# Interface mutations in an antibody Fv against a molybdopterin synthase subunit

A loop glutamine, able both to donate and to accept hydrogen bonds, sits beside a hydrophobic patch on the target, the molybdopterin synthase sulfur carrier subunit from Microbulbifer. The binder is an antibody Fv modelled against this site. All structures and outcomes are computed rather than measured, with each effect drawn from a comparison of predicted interfaces.

Target: MVKVLFFARLRQQLGMGEMILEDFSGSLSELRKTLCEQHPDWSPHLQRDDIRMALNQELAETGAQVEAGDEVAFFPPVTGG

Starting Fv: VH: QVQLQESGPGLVKPSETLSLTCTVSGFFMIFTRIHWVRQAPGKGLEWLGVISGDGEPHYNTPFTSRLTISVDTSKNQFSLKLSSVTAADTAVYYCARSRAFKLDHWGQGTLVTVSS VL: EIVLTQSPDFQSVTPKEKVTITCRASQSIGKNLHWYQQKPDQSPKLLIKHASTLESGIPSRFSGSGSGTDFTLTINSLEAEDAATYYCQQEHGDRMTFGQGTKLEIK

In silico complex, binder last:
Amino acid sequence: MVKVLFFARLRQQLGMGEMILEDFSGSLSELRKTLCEQHPDWSPHLQRDDIRMALNQELAETGAQVEAGDEVAFFPPVTGG
Amino acid sequence: QVQLQESGPGLVKPSETLSLTCTVSGFFMIFTRIHWVRQAPGKGLEWLGVISGDGEPHYNTPFTSRLTISVDTSKNQFSLKLSSVTAADTAVYYCARSRAFKLDHWGQGTLVTVSS
Amino acid sequence: EIVLTQSPDFQSVTPKEKVTITCRASQSIGKNLHWYQQKPDQSPKLLIKHASTLESGIPSRFSGSGSGTDFTLTINSLEAEDAATYYCQQEHGDRMTFGQGTKLEIK
Repeated sequence: MVKVLFFARLRQQLGMGEMILEDFSGSLSELRKTLCEQHPDWSPHLQRDDIRMALNQELAETGAQVEAGDEVAFFPPVTGG
Repeated sequence: QVQLQESGPGLVKPSETLSLTCTVSGFFMIFTRIHWVRQAPGKGLEWLGVISGDGEPHYNTPFTSRLTISVDTSKNQFSLKLSSVTAADTAVYYCARSRAFKLDHWGQGTLVTVSS
Repeated sequence: EIVLTQSPDFQSVTPKEKVTITCRASQSIGKNLHWYQQKPDQSPKLLIKHASTLESGIPSRFSGSGSGTDFTLTINSLEAEDAATYYCQQEHGDRMTFGQGTKLEIK
């Protein structure tokens, strides 16, 4: 299983901060596509080009590979103050 | 290079509030998740709750009325407050970082004794 | 709530023996089961993640197996430094639970 986390305004826009994907393996870009296929109303928010990703709490590029037991986070750019 | 350090008073009187701080370094705060776990002398590990860097806590059911977990991102600090303590709250208190369902980094722990 | 039950609670062991510790979950958790070692007066340390994967820096004499509800931690050829308390752990729905612990002592 893969844990998926959503932070900041993205959490509010999607209406959830965490979900579990039971059987996923693939790239971060494939994960984002899978999430938007399962939740089409998320696409305007999750597919913005300024959304950043972390794999196991390290910033990651969309080509990074996700395996069972991984944690993925999606978040917008964070501004101070 | 992830580091976690608990701090707080070693002695708390019954009925008062136990307050602890976990200072963290070596990772991004926004997607950090910190758990609090305690261990009474000679006993096993007891999960208290979790908070992410954006401030949403989740508590173990027995503690929902007494426990507050919070974060101050400007200070890289996570805090725990446990109200109305009794001798049963005497324990070593740990903070730990979770990654994908597991606790991969633990603080050294701080002993809190509840005694008159 | 998912309850984790370890067995045995305590075991006296001889160096170089094979040691087996079990953890049973009250409902299926797939492979989302992790093992920790806690030596006296120390913080717990992650040994095995996702039922069977060794954490970096952990000696190969440690191994894990199982899925669903029944999990095993094995120490092949025990060393004196392995005297510790071992815990299994899982997380489901933002809630985390630990087994009650298994204490290993050297005879």

Numbering runs sequentially along each chain and follows no antibody scheme. The glutamine, target Gln57, initially meets CDR-H1 and CDR-H3, while CDR-H2 faces target Arg11 and CDR-L3 lies near target Lys3 and Glu18. Each trial modifies the incumbent, the best design so far, and is compared with it.

## 1. Heavy-chain F31P

Heavy-chain Phe31 in CDR-H1 rests against target Phe7, Ala54, Gln57, Ala73 and Phe75. F31P is predicted to render the binder neither more nor less potent, and the starting design remains the incumbent.

Proline touches the same residues, suggesting that a compact nonpolar ring can stand in for the aromatic one.

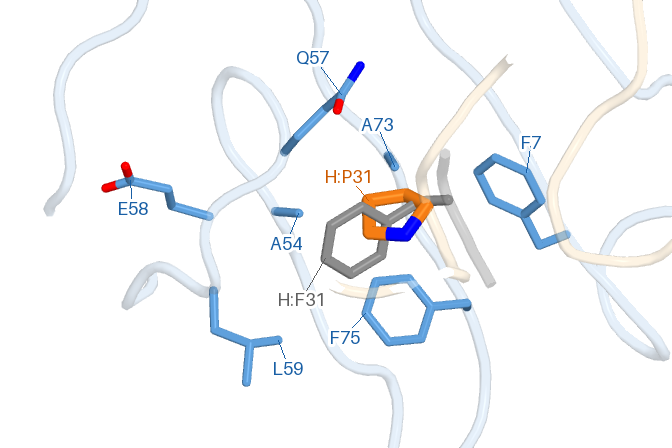
Heavy-chain F31P near target Phe7, Gln57 and Phe75, with the old side chain gray, the new one orange and target residues blue. Dashes in these pictures mark polar contacts in a single prediction; the discussion ignores those that don't recur across predictions.

## 2. Heavy-chain R99L

Heavy-chain Arg99 in CDR-H3 lies against target Asn56 and Gln57 and hydrogen-bonds to the Asn56 backbone. Swap in R99L and the Fv ends up a stronger predicted binder, becoming the incumbent.

Leucine gives up that bond but keeps both neighbours and reaches target Glu71, while heavy-chain Thr32 gains a hydrogen bond to Gln57. A shorter, nonpolar side chain may fit this loop more snugly and avoid the cost of partly burying a charge.

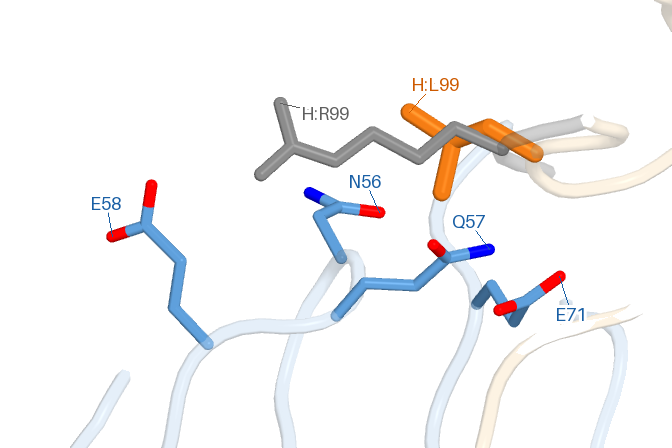
Heavy-chain R99L with target Asn56, Gln57 and Glu71.

## 3. Heavy-chain T32V

Heavy-chain Thr32 in CDR-H1 now hydrogen-bonds to target Gln57, and T32V exchanges its hydroxyl for a methyl group. The mutation appears to have no effect on modelled binding and is not kept.

Valine only grazes Gln57. The lost bond probably contributes little overall, perhaps because water is a similarly good partner for the glutamine.

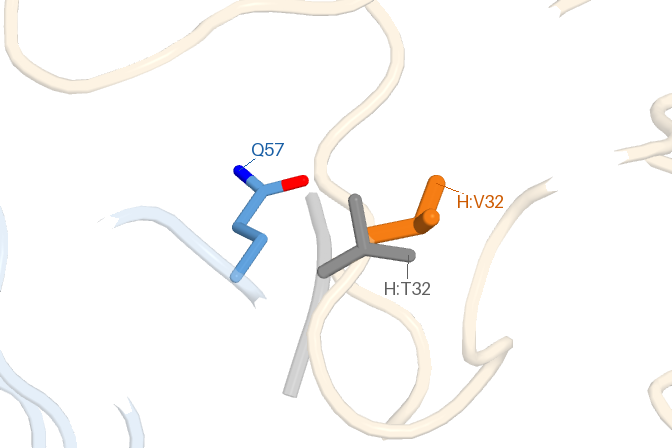
Heavy-chain T32V beside target Gln57.

## 4. Heavy-chain S98H

Heavy-chain Ser98 in CDR-H3 hydrogen-bonds to target Gln57 through its own backbone. Given S98H, predicted binding rises, and the mutation is carried forward.

Histidine keeps that bond, and the backbone of heavy-chain Ala100 gains one to target Lys3. Elsewhere, heavy-chain Thr32 and Asp54 lose hydrogen bonds to target Gln57 and Ala8, respectively, and heavy-chain Glu56 stops packing against target Arg11. Histidine adds no contact itself, so it may help indirectly by adjusting how CDR-H3 sits.

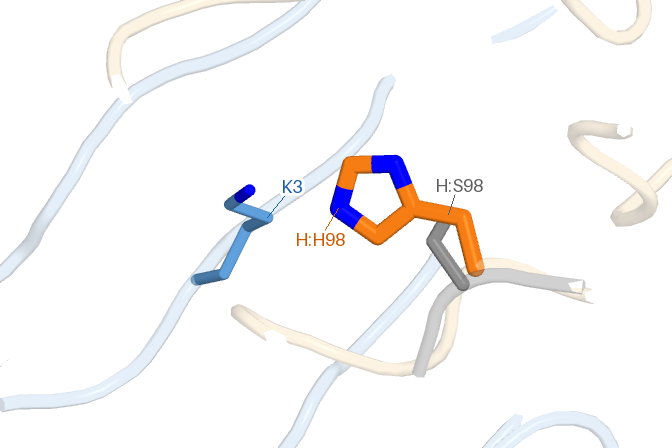
Heavy-chain S98H with target Lys3.

## 5. Heavy-chain A100Y

The backbone of heavy-chain Ala100 links CDR-H3 by hydrogen bonds to the target strand residues Lys3 and Glu71. A100Y renders the binder far less potent in the prediction, and the incumbent stands.

The variant cannot be placed reliably on the target, so its contacts are unknown. A plausible explanation is that the closely approaching backbone leaves no room for a tyrosine ring.

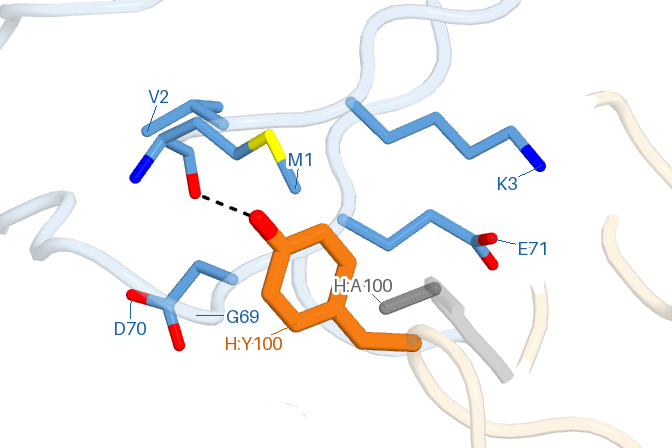
Heavy-chain A100Y with target Lys3, Gly69, Asp70 and Glu71.

## 6. Heavy-chain R33Q

In the incumbent, heavy-chain Arg33 of CDR-H1 touches target Leu5 and forms salt bridges with target Glu18 and Glu71, although the target's positive Lys3 is close. Swap in R33Q and the Fv is expected to end up a much weaker binder, so arginine stays.

Glutamine scarcely reaches Leu5 or Glu18, and a new contact between heavy-chain His98 and Lys3 does not compensate. The position seems to need arginine's length and charge.

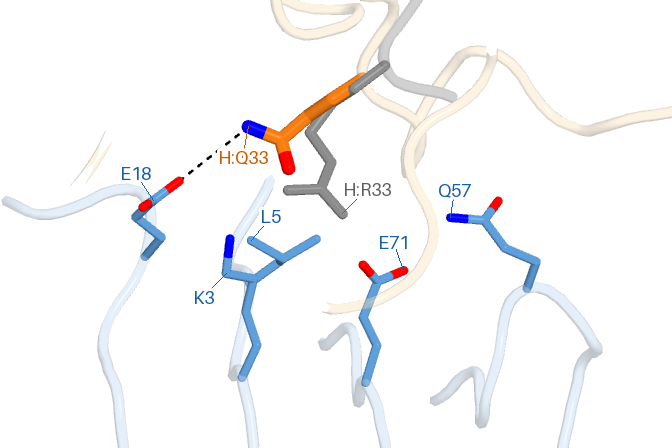
Heavy-chain R33Q among target Lys3, Leu5, Glu18 and Glu71.

## 7. Heavy-chain F31E

Heavy-chain Phe31 at this stage contacts target Ala54, Gln57 and Phe75. F31E appears to leave computed binding unchanged and is not adopted.

Glutamate lies against target Phe7 and Gln57. Heavy-chain Ala100 gains packing with target Glu71, while heavy-chain Arg33 loses its bridge to target Glu18. The glutamate's methylene groups may replace enough of the ring's contact, which again suggests that aromaticity is dispensable here.

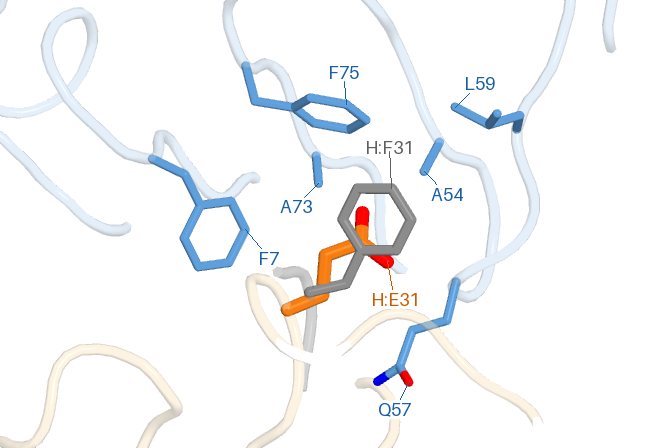
Heavy-chain F31E with target Phe7, Ala54, Gln57 and Phe75.

## 8. Heavy-chain R33P

R33P puts proline in place of the heavy-chain arginine that touches target Leu5 and pairs with target Glu18 and Glu71. Predicted binding drops sharply, and the incumbent is retained.

No dependable model of the complex emerges. Proline may distort CDR-H1, but since glutamine also fares badly, loss of the long cationic side chain is the simpler shared explanation.

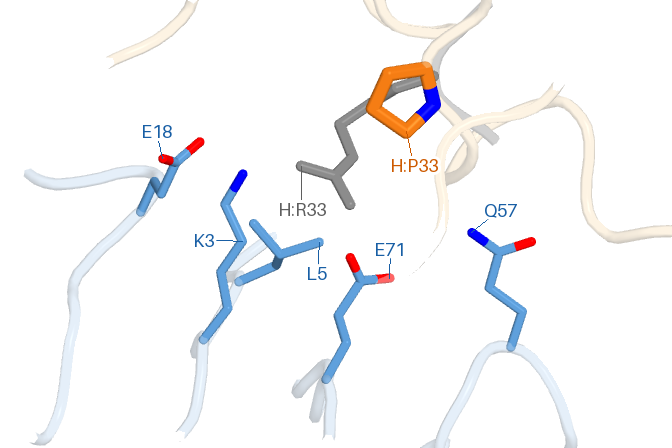
Heavy-chain R33P with target Leu5, Glu18 and Glu71.

## 9. Heavy-chain F31I

F31I replaces the heavy-chain ring lying against target Ala54, Gln57 and Phe75 with a branched aliphatic group. It is predicted to render the binder more potent and joins the incumbent.

Isoleucine keeps Gln57 and Phe75 and trades Ala54 for target Phe7 and Ala73, while heavy-chain Phe28 also reaches Phe75. Shape may explain the gain: isoleucine is less bulky than phenylalanine, yet more hydrophobic than proline or glutamate.

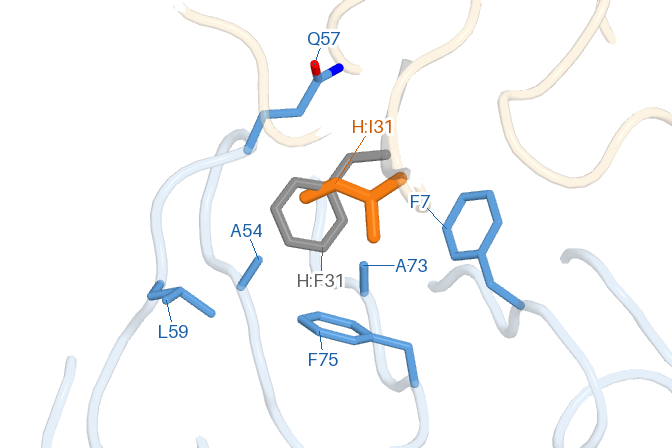
Heavy-chain F31I with target Phe7, Gln57, Ala73 and Phe75.

## 10. Heavy-chain I31F/F101Q

Heavy-chain Ile31 contacts target Phe7, Gln57, Ala73 and Phe75, and heavy-chain Phe101 in CDR-H3 covers target Met1, Lys3 and Ile20. Swap in I31F/F101Q and the Fv ends up a far weaker binder in the model. Neither mutation is kept.

The binding geometry is too uncertain to assign contacts. I31F undoes the preceding gain, but alone it would only restore the previous incumbent. The further damage therefore probably comes from F101Q, which puts a polar amide where a broad hydrophobic ring sat.

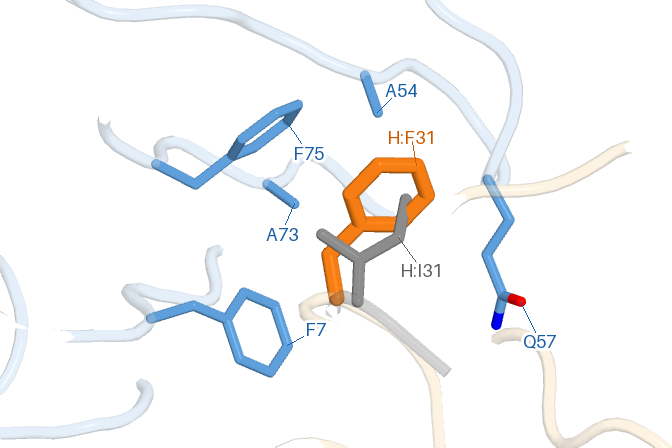
Heavy-chain I31F with target Phe7, Gln57, Ala73 and Phe75.

## 11. Heavy-chain A100N

A100N adds an amide to heavy-chain Ala100, whose backbone bonds to target Lys3 and Glu71. It appears to impair predicted binding severely, and alanine stays.

Asparagine touches and hydrogen-bonds to target Asn56 and bonds to the Glu71 backbone, but the original backbone bonds disappear. Heavy-chain Leu99, heavy-chain Phe101 and light-chain His50 also lose contact with target Glu71, Ile20 and Gly69, respectively. As suspected for tyrosine, extra bulk seems to unseat the loop.

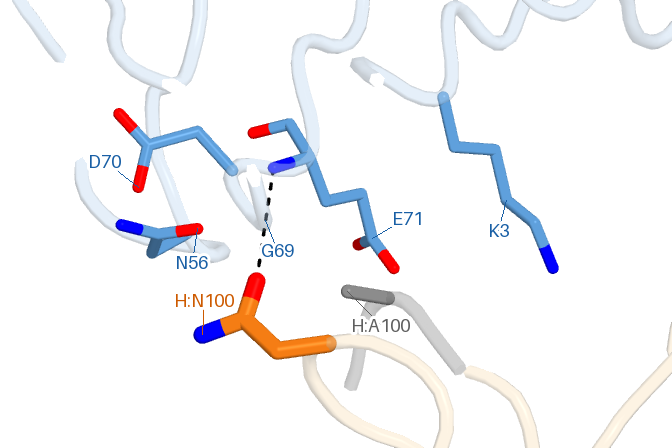
Heavy-chain A100N with target Lys3, Asn56 and Glu71.

## 12. Heavy-chain E56F/light-chain D94M

Heavy-chain Glu56 in CDR-H2 forms a salt bridge with target Arg11. Light-chain Asp94 in CDR-L3 pairs with target Lys3 but sits near the like-charged target Glu18. Given E56F/D94M, computed binding rises, and both mutations enter the incumbent.

Phenylalanine lies against Arg11 and methionine against Glu18. In the heavy chain, Thr32 and Ser52 gain hydrogen bonds to target Gln57 and Arg11, respectively, Asp54 meets target Phe7, and Ile30 leaves target Phe75. A cation–π interaction with Arg11 or reduced repulsion from Glu18 could outweigh the lost bridges, but neither mutation is tested alone.

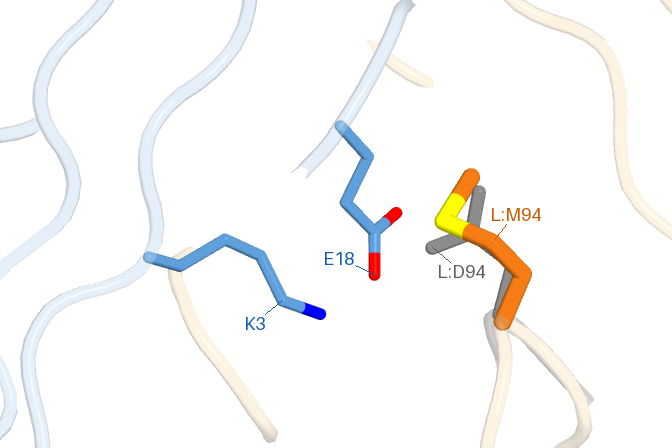
Light-chain D94M with target Lys3 and Glu18.

## 13. Heavy-chain R97L

Heavy-chain Arg97 in CDR-H3 leans on target Gln57. R97L renders the binder about equally potent in the prediction and is not carried forward.

Leucine makes only marginal contact with Gln57, and heavy-chain Thr32 loses its hydrogen bond there. Both interactions seem dispensable, in agreement with T32V.

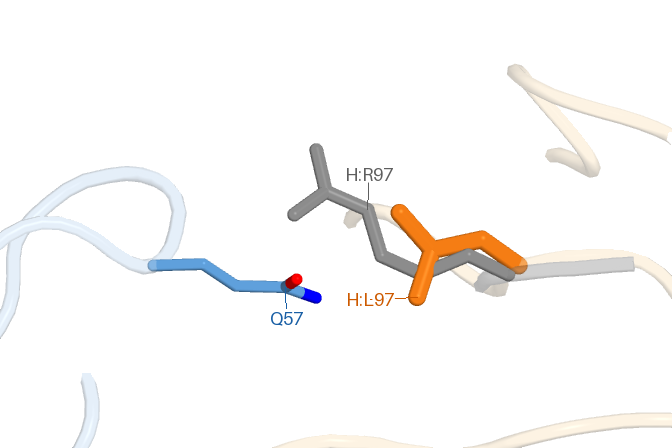
Heavy-chain R97L beside target Gln57.

## 14. Heavy-chain A100S

Heavy-chain Ala100 still holds target Lys3 and Glu71 through its backbone. Swap in A100S and the Fv is predicted to bind much like the incumbent, which stays in place.

Serine preserves those bonds and adds one to the backbone of target Gly69, without evident benefit. Set against tyrosine and asparagine, it suggests that small size matters more here than polarity.

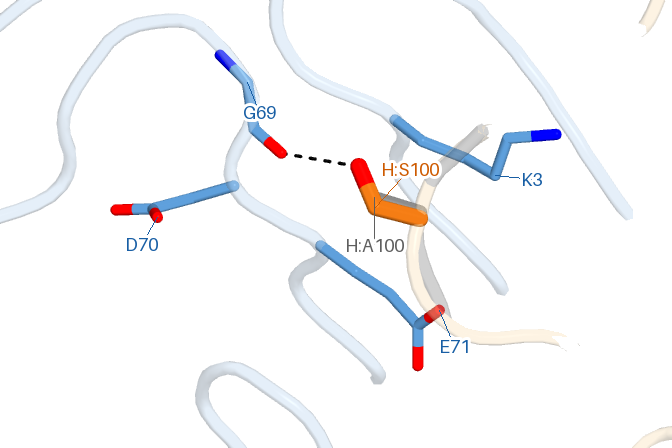
Heavy-chain A100S with target Lys3, Gly69 and Glu71.

## 15. Light-chain M94S

Light-chain Met94 rests against target Glu18. M94S appears to make no difference to modelled binding, so methionine remains.

Serine hydrogen-bonds to Glu18, and heavy-chain Arg33 regains its salt bridge to that residue. Polar contacts may substitute for methionine's packing, or an uncharged side chain may simply be enough.

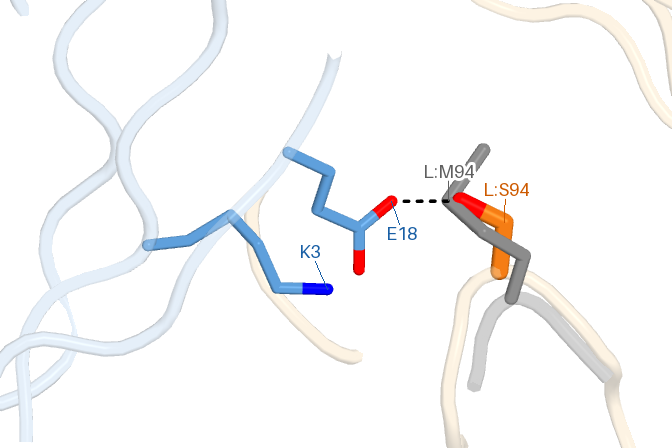
Light-chain M94S with target Lys3 and Glu18.

## 16. Heavy-chain K102R

Heavy-chain Lys102 in CDR-H3 only brushes target Gly69. Given K102R, predicted binding stays level, and the incumbent is unchanged.

Arginine hydrogen-bonds to the Gly69 backbone, and heavy-chain Arg33 again pairs with target Glu18. The contacts do not explain why these additions bring no gain.

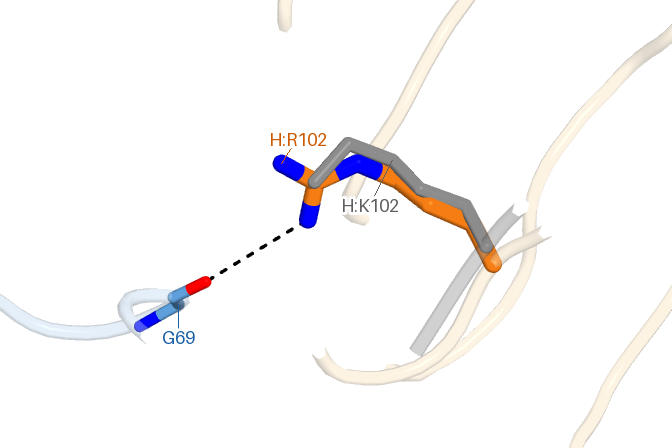
Heavy-chain K102R beside target Gly69.

## The best design and what the target favors

The best design is the incumbent from trial 12, carrying heavy-chain F31I/E56F/S98H/R99L and light-chain D94M. Its predicted binding is far better than that of the starting Fv, and its interface is modelled with confidence.

Final Fv: VH: QVQLQESGPGLVKPSETLSLTCTVSGFFMIITRIHWVRQAPGKGLEWLGVISGDGFPHYNTPFTSRLTISVDTSKNQFSLKLSSVTAADTAVYYCARHLAFKLDHWGQGTLVTVSS VL: EIVLTQSPDFQSVTPKEKVTITCRASQSIGKNLHWYQQKPDQSPKLLIKHASTLESGIPSRFSGSGSGTDFTLTINSLEAEDAATYYCQQEHGMRMTFGQGTKLEIK

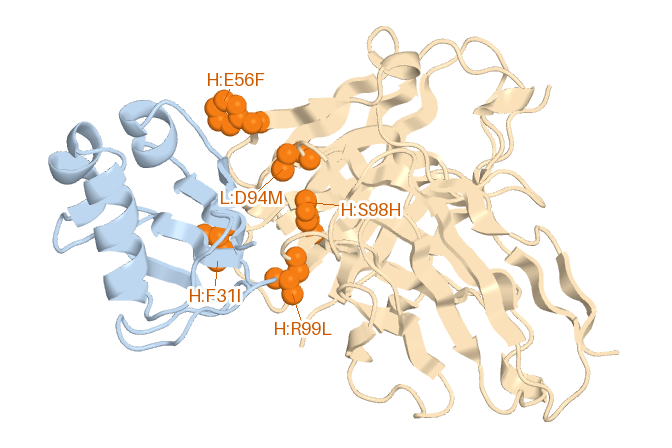
The whole final complex, with the target pale blue, the binder pale orange and side chains that differ from the start as orange spheres.

The predictions favor a CDR-H3 whose backbone sits close enough to bond with target Lys3, Gln57 and Glu71. In the heavy chain, that goes with histidine at 98, leucine at 99, a small alanine or serine at 100, and probably a large hydrophobic residue at 101 over target Met1 and Ile20. CDR-H1 does best with Arg33 reaching target Leu5 and Glu71, and with isoleucine at the otherwise tolerant position 31, against target Phe7 and Phe75.

An aromatic residue at heavy-chain 56, facing target Arg11, is favored in combination with an uncharged one at light-chain 94, facing target Glu18. Heavy-chain positions 32, 97 and 102 tolerate the substitutions tried, and an extra hydrogen bond is no assurance of better predicted binding. The changes to avoid, all in the heavy chain, are bulk at 100, loss of the arginine at 33 and, most likely, a polar replacement for Phe101.